Q: Here are a putative bacterial pre-16S rRNA nuclease and a 72-residue minibinder.

Target: MDLMENRTRIMALDIGSKRTGVALSDETLLFASPLMTLEETQLKPWVSKVKNLVEEHQVAKVLVGLPLNQFGEEGRDALNIRKYIAALQEGLSVPVIEWDERFTTAQAERTLIDADVSRKGRKKVIDQIAACIILQGYLDSLKFNRDLESNSWEQD

Starting binder: SEEERLRREFEEAALRLARKIDPDFEEFVEEELEEMPEEEIRHLLRMFRNDPEIAAADLVIRLRPEWERLRQ

Here is the predicted structure of the unmutated complex.
């Protein structure tokens, strides 16, 4: 068993004011699944709990969603999230990267609108699945790049 | 059992949401549900605190882009 050499999974965090949604990929990096919700509000214990999850699940990379406006600009929420990102980068031994969540979140909301879900219902759903939406969007981008590399010669 | 009831509610909610989008999408979701292992459905429900409506919405959101690509 080579447990210490099998870091392949990607974890995504949706950092909120009171809760952090956590999603985890499978080992083949194709599918995101929800893992848990962290309800820790103090920064140091929060980082420690994330670190434990990273080690427990042999995570290779942590992805953090950034709530940007429609023009790609950071608001106050994004600046606060950057403080958490900095703390993670200091406390974790794996890469922590930022991910623009605008496209994948808008796509989820459009689907719920088309399914005739009320605004209140859409907020409830998105608040609970946001980490998964973020992670799946990232994993889909990796699959697209792998497909390009499979057809990879510079003429395309 | 309660697990069987939650699974049925999850599947019914997923198909209901899919049909409001497109009856052909509902058929696609039904086929996907038939192929999902019970362990995967149970895990999804537990992760969303046994809320079948949320779990169903998650599934529909994930499957819609896949379905749209296949019909293009």
């Amino acid at each position: 068993m080579d447990l210490m050499e099998n870091r392949t999974r990607i974890m995504a965090l949706d950092i909120g004011s009171k809760r952090t949604g956590v999603a985890l990929s499978d080992e083949t990096l194709l599918f995101a699944s929800p893992l848990m919700t962290l309800e820790e509000t103090q920064l140091k214990p929060w980082v420690s709990k994330v670190k434990n999850l990273v080690e427990e699940h042999q995570v290779a990379k942590v992805l953090v969603g950034l709530p940007l406006n429609q023009f790609g600009e950071e608001g106050r929420d994004a600046l606060n999230i950057r403080k958490y990102i900095a703390a993670l980068q200091e406390g974790l031994s794996v890469p922590v990267i930022e991910w623009d969540e605008r496209f994948t979140t808008a796509q989820a909301e459009r689907t719920l609108i088309d399914a005739d879900v009320s605004r209140k219902g859409r907020k409830k759903v998105i608040d609970q699945i946001a980490a998964c939406i973020i992670l799946q969007g990232y994993l889909d981008s990796l699959k697209f790049n792998r497909d390009l590399e499979s057809n990879s010669w510079e003429q395309d | 059992s309660e697990e069987e009831r939650l699974r049925r509610e999850f599947e019914e909610a997923a198909l209901r949401l899919a049909r409001k989008i497109d009856p052909d999408f509902e058929e696609f979701v039904e086929e996907e549900l038939e192929e999902m292992p019970e362990e995967e459905i149970r895990h999804l429900l537990r992760m969303f605190r046994n809320d079948p409506e949320i779990a169903a919405a998650d599934l529909v959101i994930r499957l819609r882009p896949e379905w749209e690509r296949l019909r293009q």

How does the binder sit?

A: Its helix 4 lays I54, A57 and I61 against target helices carrying L112 and V125. Helix 1 meets target A115 and D116, and helix 3 meets target P34. All structures and binding changes here are computed, not measured.

Q: The first step swaps binder residues: M47G+R64I. What happens?

A: M47 touches target P34, while R64 touches target T111 and forms a salt bridge with D114. Predicted affinity decreases sharply, and no reliable pose emerges. Losing the charge pair may hurt, as may putting glycine in a helix.

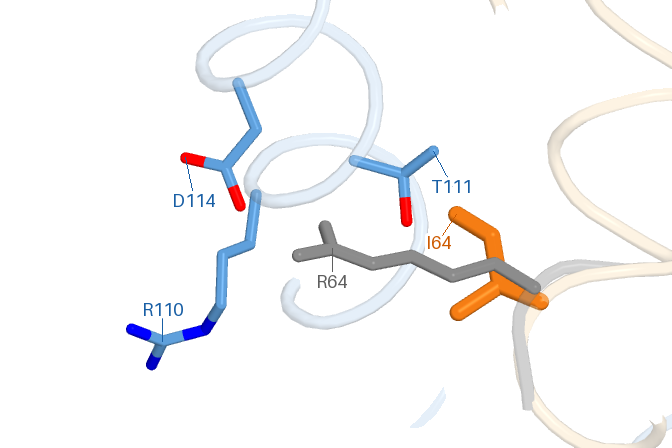
R64I overlaid on the earlier pose, with the old side chain gray, the new orange, and target R110, T111 and D114 blue. Throughout, dashed lines are the polar contacts of just the one model drawn; the discussion ignores those that don't recur across predictions.

Q: What about L44Y+I54L?

A: L44 has no consistent contact; I54 meets target K124, V125 and Q128. The pair ranks better and becomes the incumbent, the design that further swaps build on. Y44 reaches target F31, and L54 trades target K124 for I129. Either hydrophobic contact could explain the gain.

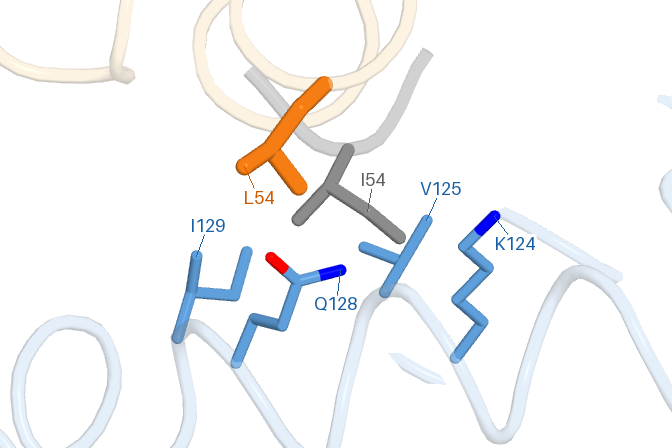
I54L beside target K124, V125, Q128 and I129.

Q: And I61V+R64F?

A: I61 rests on target A108, T111 and L112, and R64 pairs with target D114. Predicted binding is reduced. V61 adds target I129 and I133, but F64 keeps only T111, so the missing salt bridge is a plausible cause.

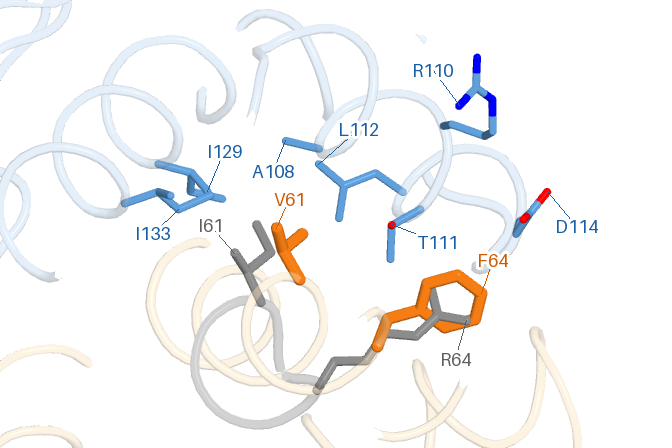
I61V+R64F near target T111, L112, D114 and I129.

Q: How does A57Q+R62L fare?

A: A57 touches target V125; R62 meets target F31 and hydrogen-bonds to Q136 and the A32 backbone. This ranks far worse, with no dependable pose. Leucine cannot make those side-chain bonds, and polar glutamine may suit its hydrophobic surroundings poorly.

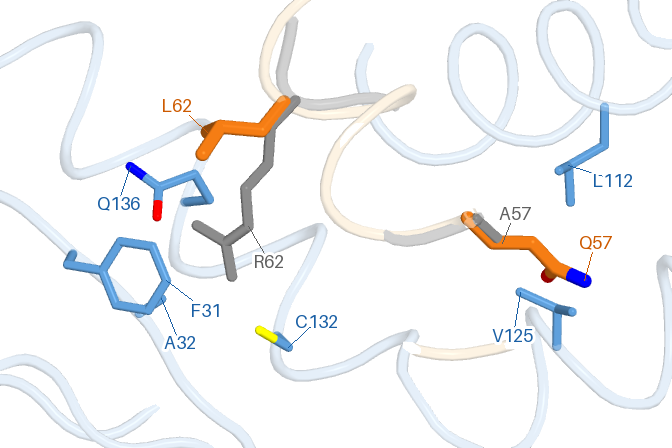
A57Q+R62L overlaid on the earlier pose, near target A32, V125 and Q136.

Q: What does K20Q+F48M+L54R do?

A: K20 forms a salt bridge with target D116, F48 touches target P34 and I129, and L54 covers target V125, Q128 and I129. Predicted affinity decreases greatly, and placement is uncertain. Charge on a hydrophobic patch could be responsible, as could losing the bridge.

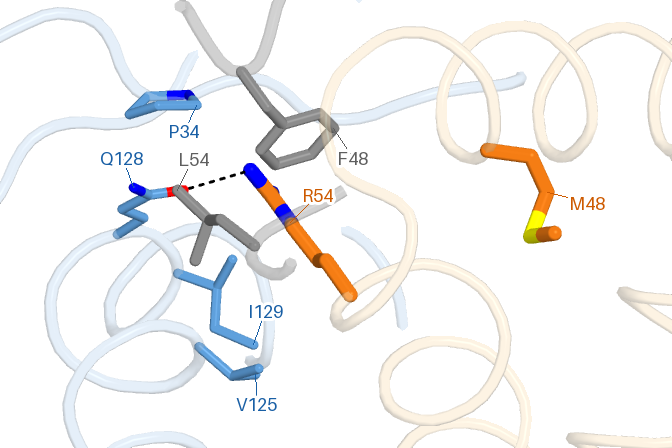
F48M+L54R near target P34, V125, Q128 and I129.

Q: And R49A+V60L+I61E?

A: R49 and V60 only graze target Q128 and T111 respectively, whereas I61 sits against target A108, T111 and L112. The step is predicted to destabilize the complex severely, leaving no trustworthy pose. Burying glutamate's charge is the likeliest problem.

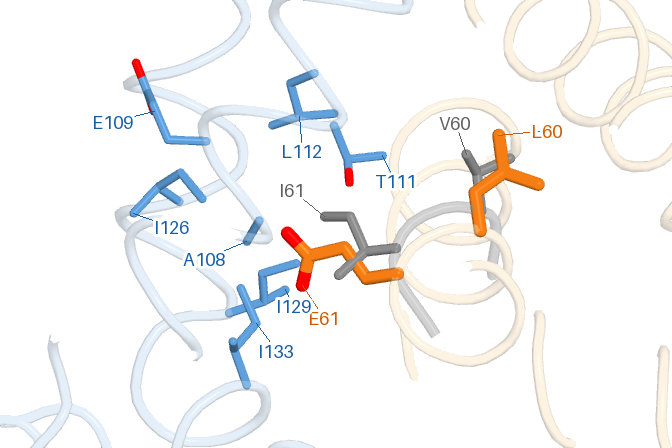
V60L+I61E overlaid on the earlier pose, near target A108, T111 and L112.

Q: What about E39A+I61V?

A: E39 has no regular partner, and I61 still rests on target A108, T111 and L112. Predicted binding is improved, and both swaps join the incumbent. V61 adds target F103 and I129. Binder A39, E40 and H43 gather on target F31, and H43 hydrogen-bonds to the target's A32 backbone. Smaller side chains may let both helices settle. Since valine also appears in the losing I61V+R64F, its companion swap seems to matter.

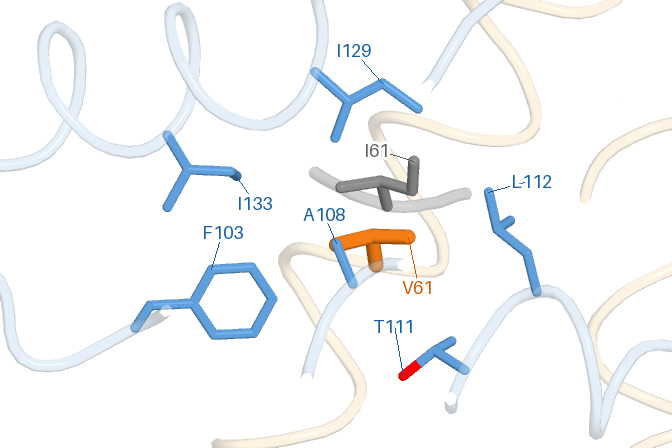
I61V among target F103, A108, T111, L112 and I129.

Q: How about A57M+D58Y?

A: A57 lightly brushes target L112, V125 and I129, as D58 does target I129 and C132. The variant is predicted to bind worse. M57 reaches target L112, V117 and V125, and Y58 meets I129, but binder A39 leaves target F31 and binder L54 leaves target P34. Added bulk may disturb packing elsewhere.

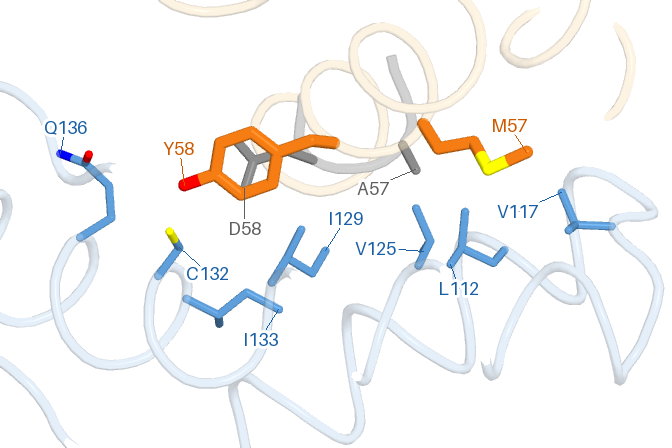
A57M+D58Y near target L112, V117, V125 and I129.

Q: And M47I+D58Y?

A: M47 lies on target P34, and D58 skims target I129 and C132. This ranks worse. I47 moves to target S33, and Y58 covers target I129, C132 and I133, while binder H43 loses its hydrogen bond and A39 its contact. Tyrosine may gain its packing at helix 3's expense.

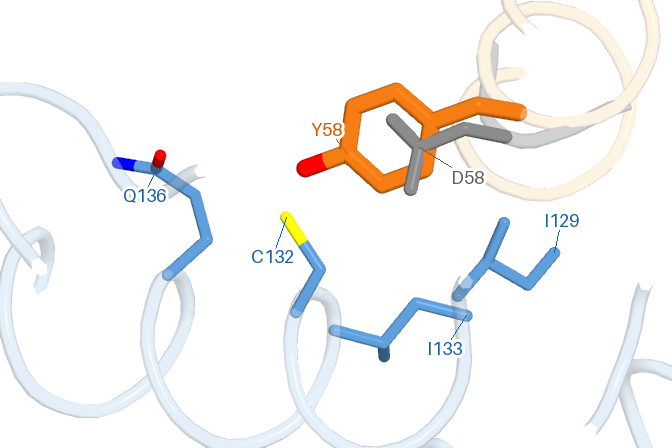
D58Y beside target I129, C132, I133 and Q136.

Q: What happens with H43N+M47I+D58Y?

A: Besides those two positions, this changes H43, which touches target F31 and S33 and bonds to A32. Predicted binding is greatly reduced. The pose shifts: I47 and Y58 both meet target P34, N43 finds no lasting partner, and binder A39 and E40 leave target F31. The deeper loss than with M47I+D58Y suggests that histidine helps anchor helix 3.

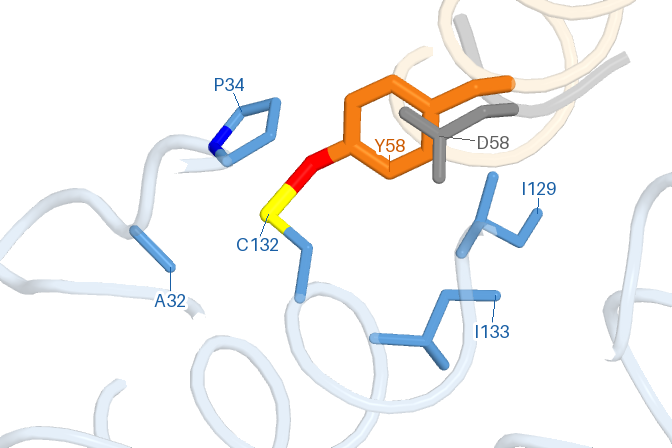
D58Y near target P34, I129 and C132, with the old binder overlaid on the new pose.

Q: And H43V+L54W+V61W?

A: H43 holds target F31 through S33, L54 meets target P34, V125, Q128 and I129, and V61 nestles around target A108 and L112. The design ranks far worse and cannot be placed reliably. Two tryptophans probably crowd the interface, and valine cannot supply histidine's hydrogen bond.

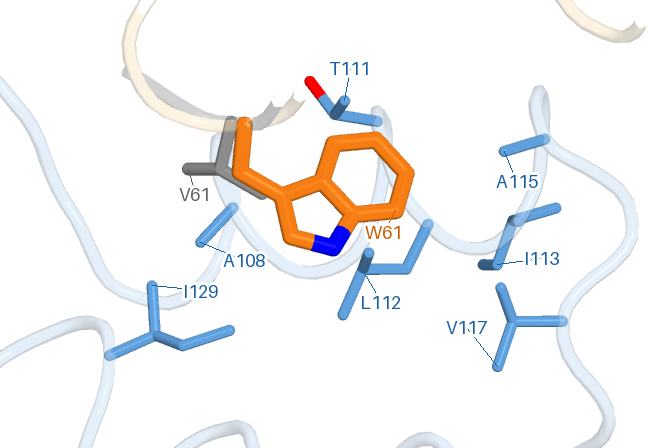
V61W overlaid on the earlier pose, near target A108, T111, L112 and I129.

Q: What about H43W+L54E?

A: H43 bonds to target A32, and L54 covers the patch around target V125 and I129. Predicted affinity decreases steeply, with no convincing pose. Both charges at binder position 54 now accompany large losses, suggesting a need for a nonpolar residue, though neither swap occurs alone.

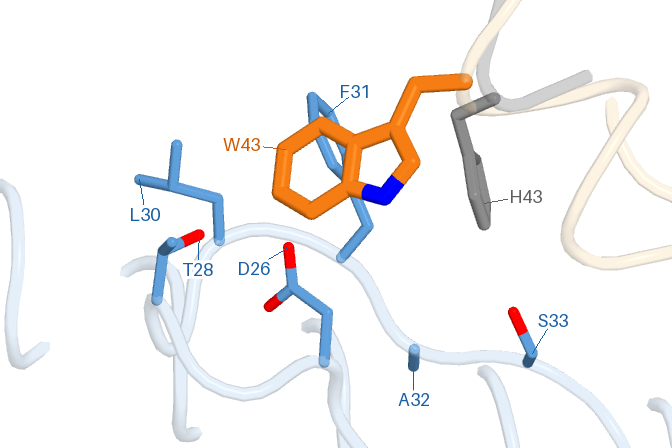
H43W overlaid on the earlier pose, near target F31, A32 and S33.

Q: How does R62D+R64N do?

A: R62 leans on target Q136, and R64 on target T111 and D114. It is predicted to bind far worse, and its position is unresolved. Removing two positive charges and adding a negative one may suit the acidic D114 region poorly.

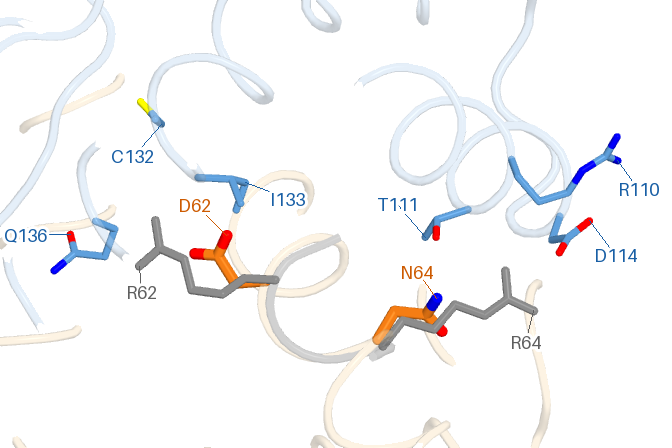
R62D+R64N overlaid on the earlier pose, near target T111, D114 and Q136.

Q: And H43Y+A57V+R64K?

A: H43 bonds to target A32, A57 grazes target L112, V125 and I129, and R64 pairs with target D114. This ranks far worse. Y43 covers target F31, S33 and P34 without the hydrogen bond, V57 meets target L112 and V125, and K64 keeps its salt bridge. Binder K20 loses its bridge to target D116. The missing polar contacts may outweigh the new packing.

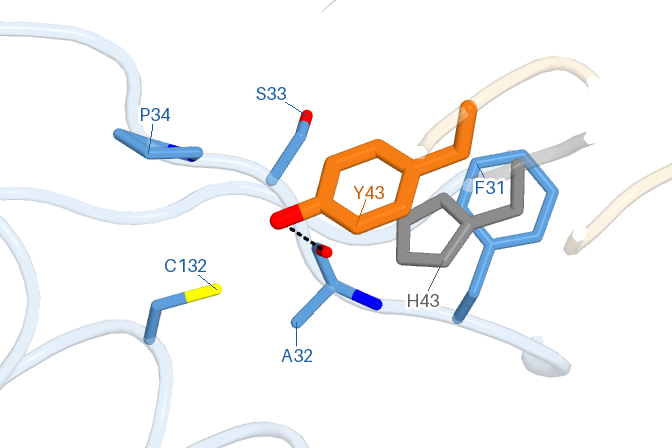
H43Y beside target F31, A32, S33 and P34.

Q: What does L17R+P65G do?

A: L17 touches target A115, and P65 target F103. The pair is predicted to destabilize the complex. R17 hydrogen-bonds to the target's A115 backbone and reaches V117, while G65 merely brushes target Q107. Glycine's flexibility and lost packing may cost more than arginine adds.

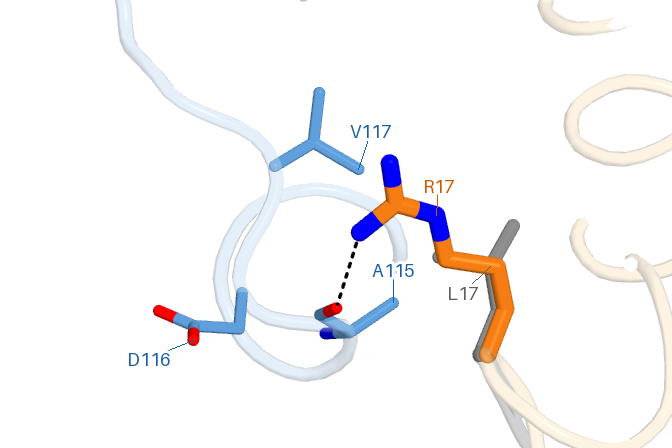
L17R beside target A115, D116 and V117.

Q: How about E9A+R64Y?

A: E9 makes no persistent contact, while R64 meets target T111 and D114. Predicted binding is sharply reduced, and the pose is uncertain. Suspicion falls on tyrosine, which cannot replace the salt bridge.

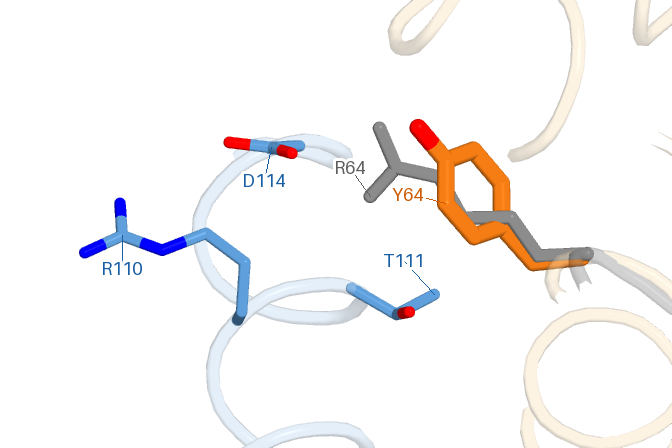
R64Y overlaid on the earlier pose, near target R110, T111 and D114.

Q: And K20L+R62L?

A: K20 touches target A115 and pairs with D116; R62 touches target Q136. Predicted affinity decreases greatly, with no credible placement. Leucines probably serve those polar partners poorly.

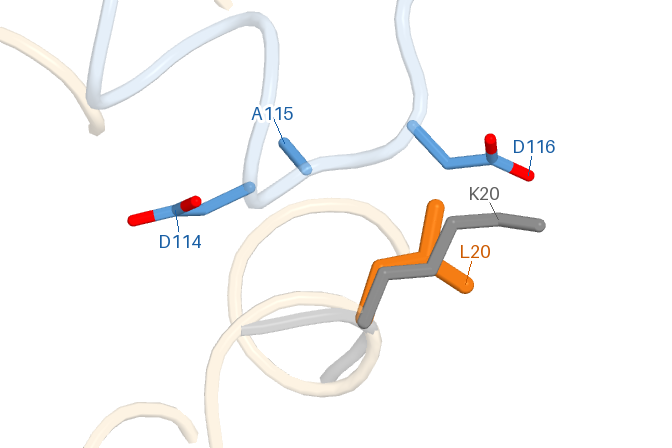
K20L overlaid on the earlier pose, near target D114, A115 and D116.

Q: What about E11A+A14V+A57M?

A: E11 and A14 have no stable target contacts, and A57 just skims target L112, V125 and I129. Predicted affinity increases, making this the incumbent. M57 lies against target L112, V117 and V125, plausibly filling space that alanine leaves open. A11 and V14 still lack partners, so contacts cannot explain any part they play. The result also hints that tyrosine is the trouble in A57M+D58Y.

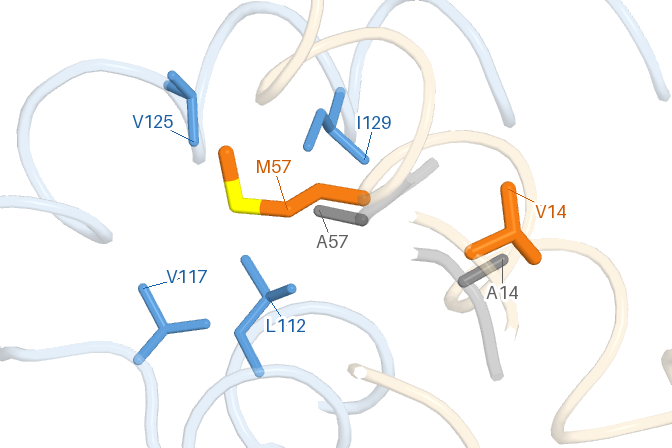
A14V+A57M with target L112, V117, V125 and I129.

Q: Which design is best overall?

A: That incumbent, carrying E11A+A14V+E39A+L44Y+I54L+A57M+I61V. It ranks far better than the start, with a confidently predicted interface.

Final binder: SEEERLRREFAEAVLRLARKIDPDFEEFVEEELEEMPEAEIRHYLRMFRNDPELAAMDLVVRLRPEWERLRQ

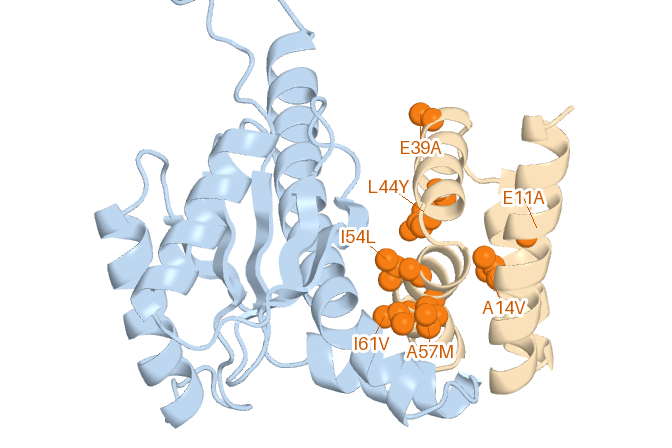
The final complex, with the target pale blue, the binder pale orange and side chains changed from the start as orange spheres.

Q: What does this target want from a binder?

A: The predictions favor a fitted hydrophobic face on helix 4: leucine at 54, flexible methionine at 57 and compact valine at 61, covering the surface around target L112, V125 and I129. On helix 3, they favor small A39 against target F31 and H43 bonded to the target's A32 backbone. Binder L17 and I21 cover target A115, while positive K20 and R64 pair with target D116 and D114.

They disfavor charge or tryptophan at binder positions 54 and 61, tyrosine at 58, and replacing K20, H43, R62 or R64. Because every step combines swaps, these preferences are inferences for any single position.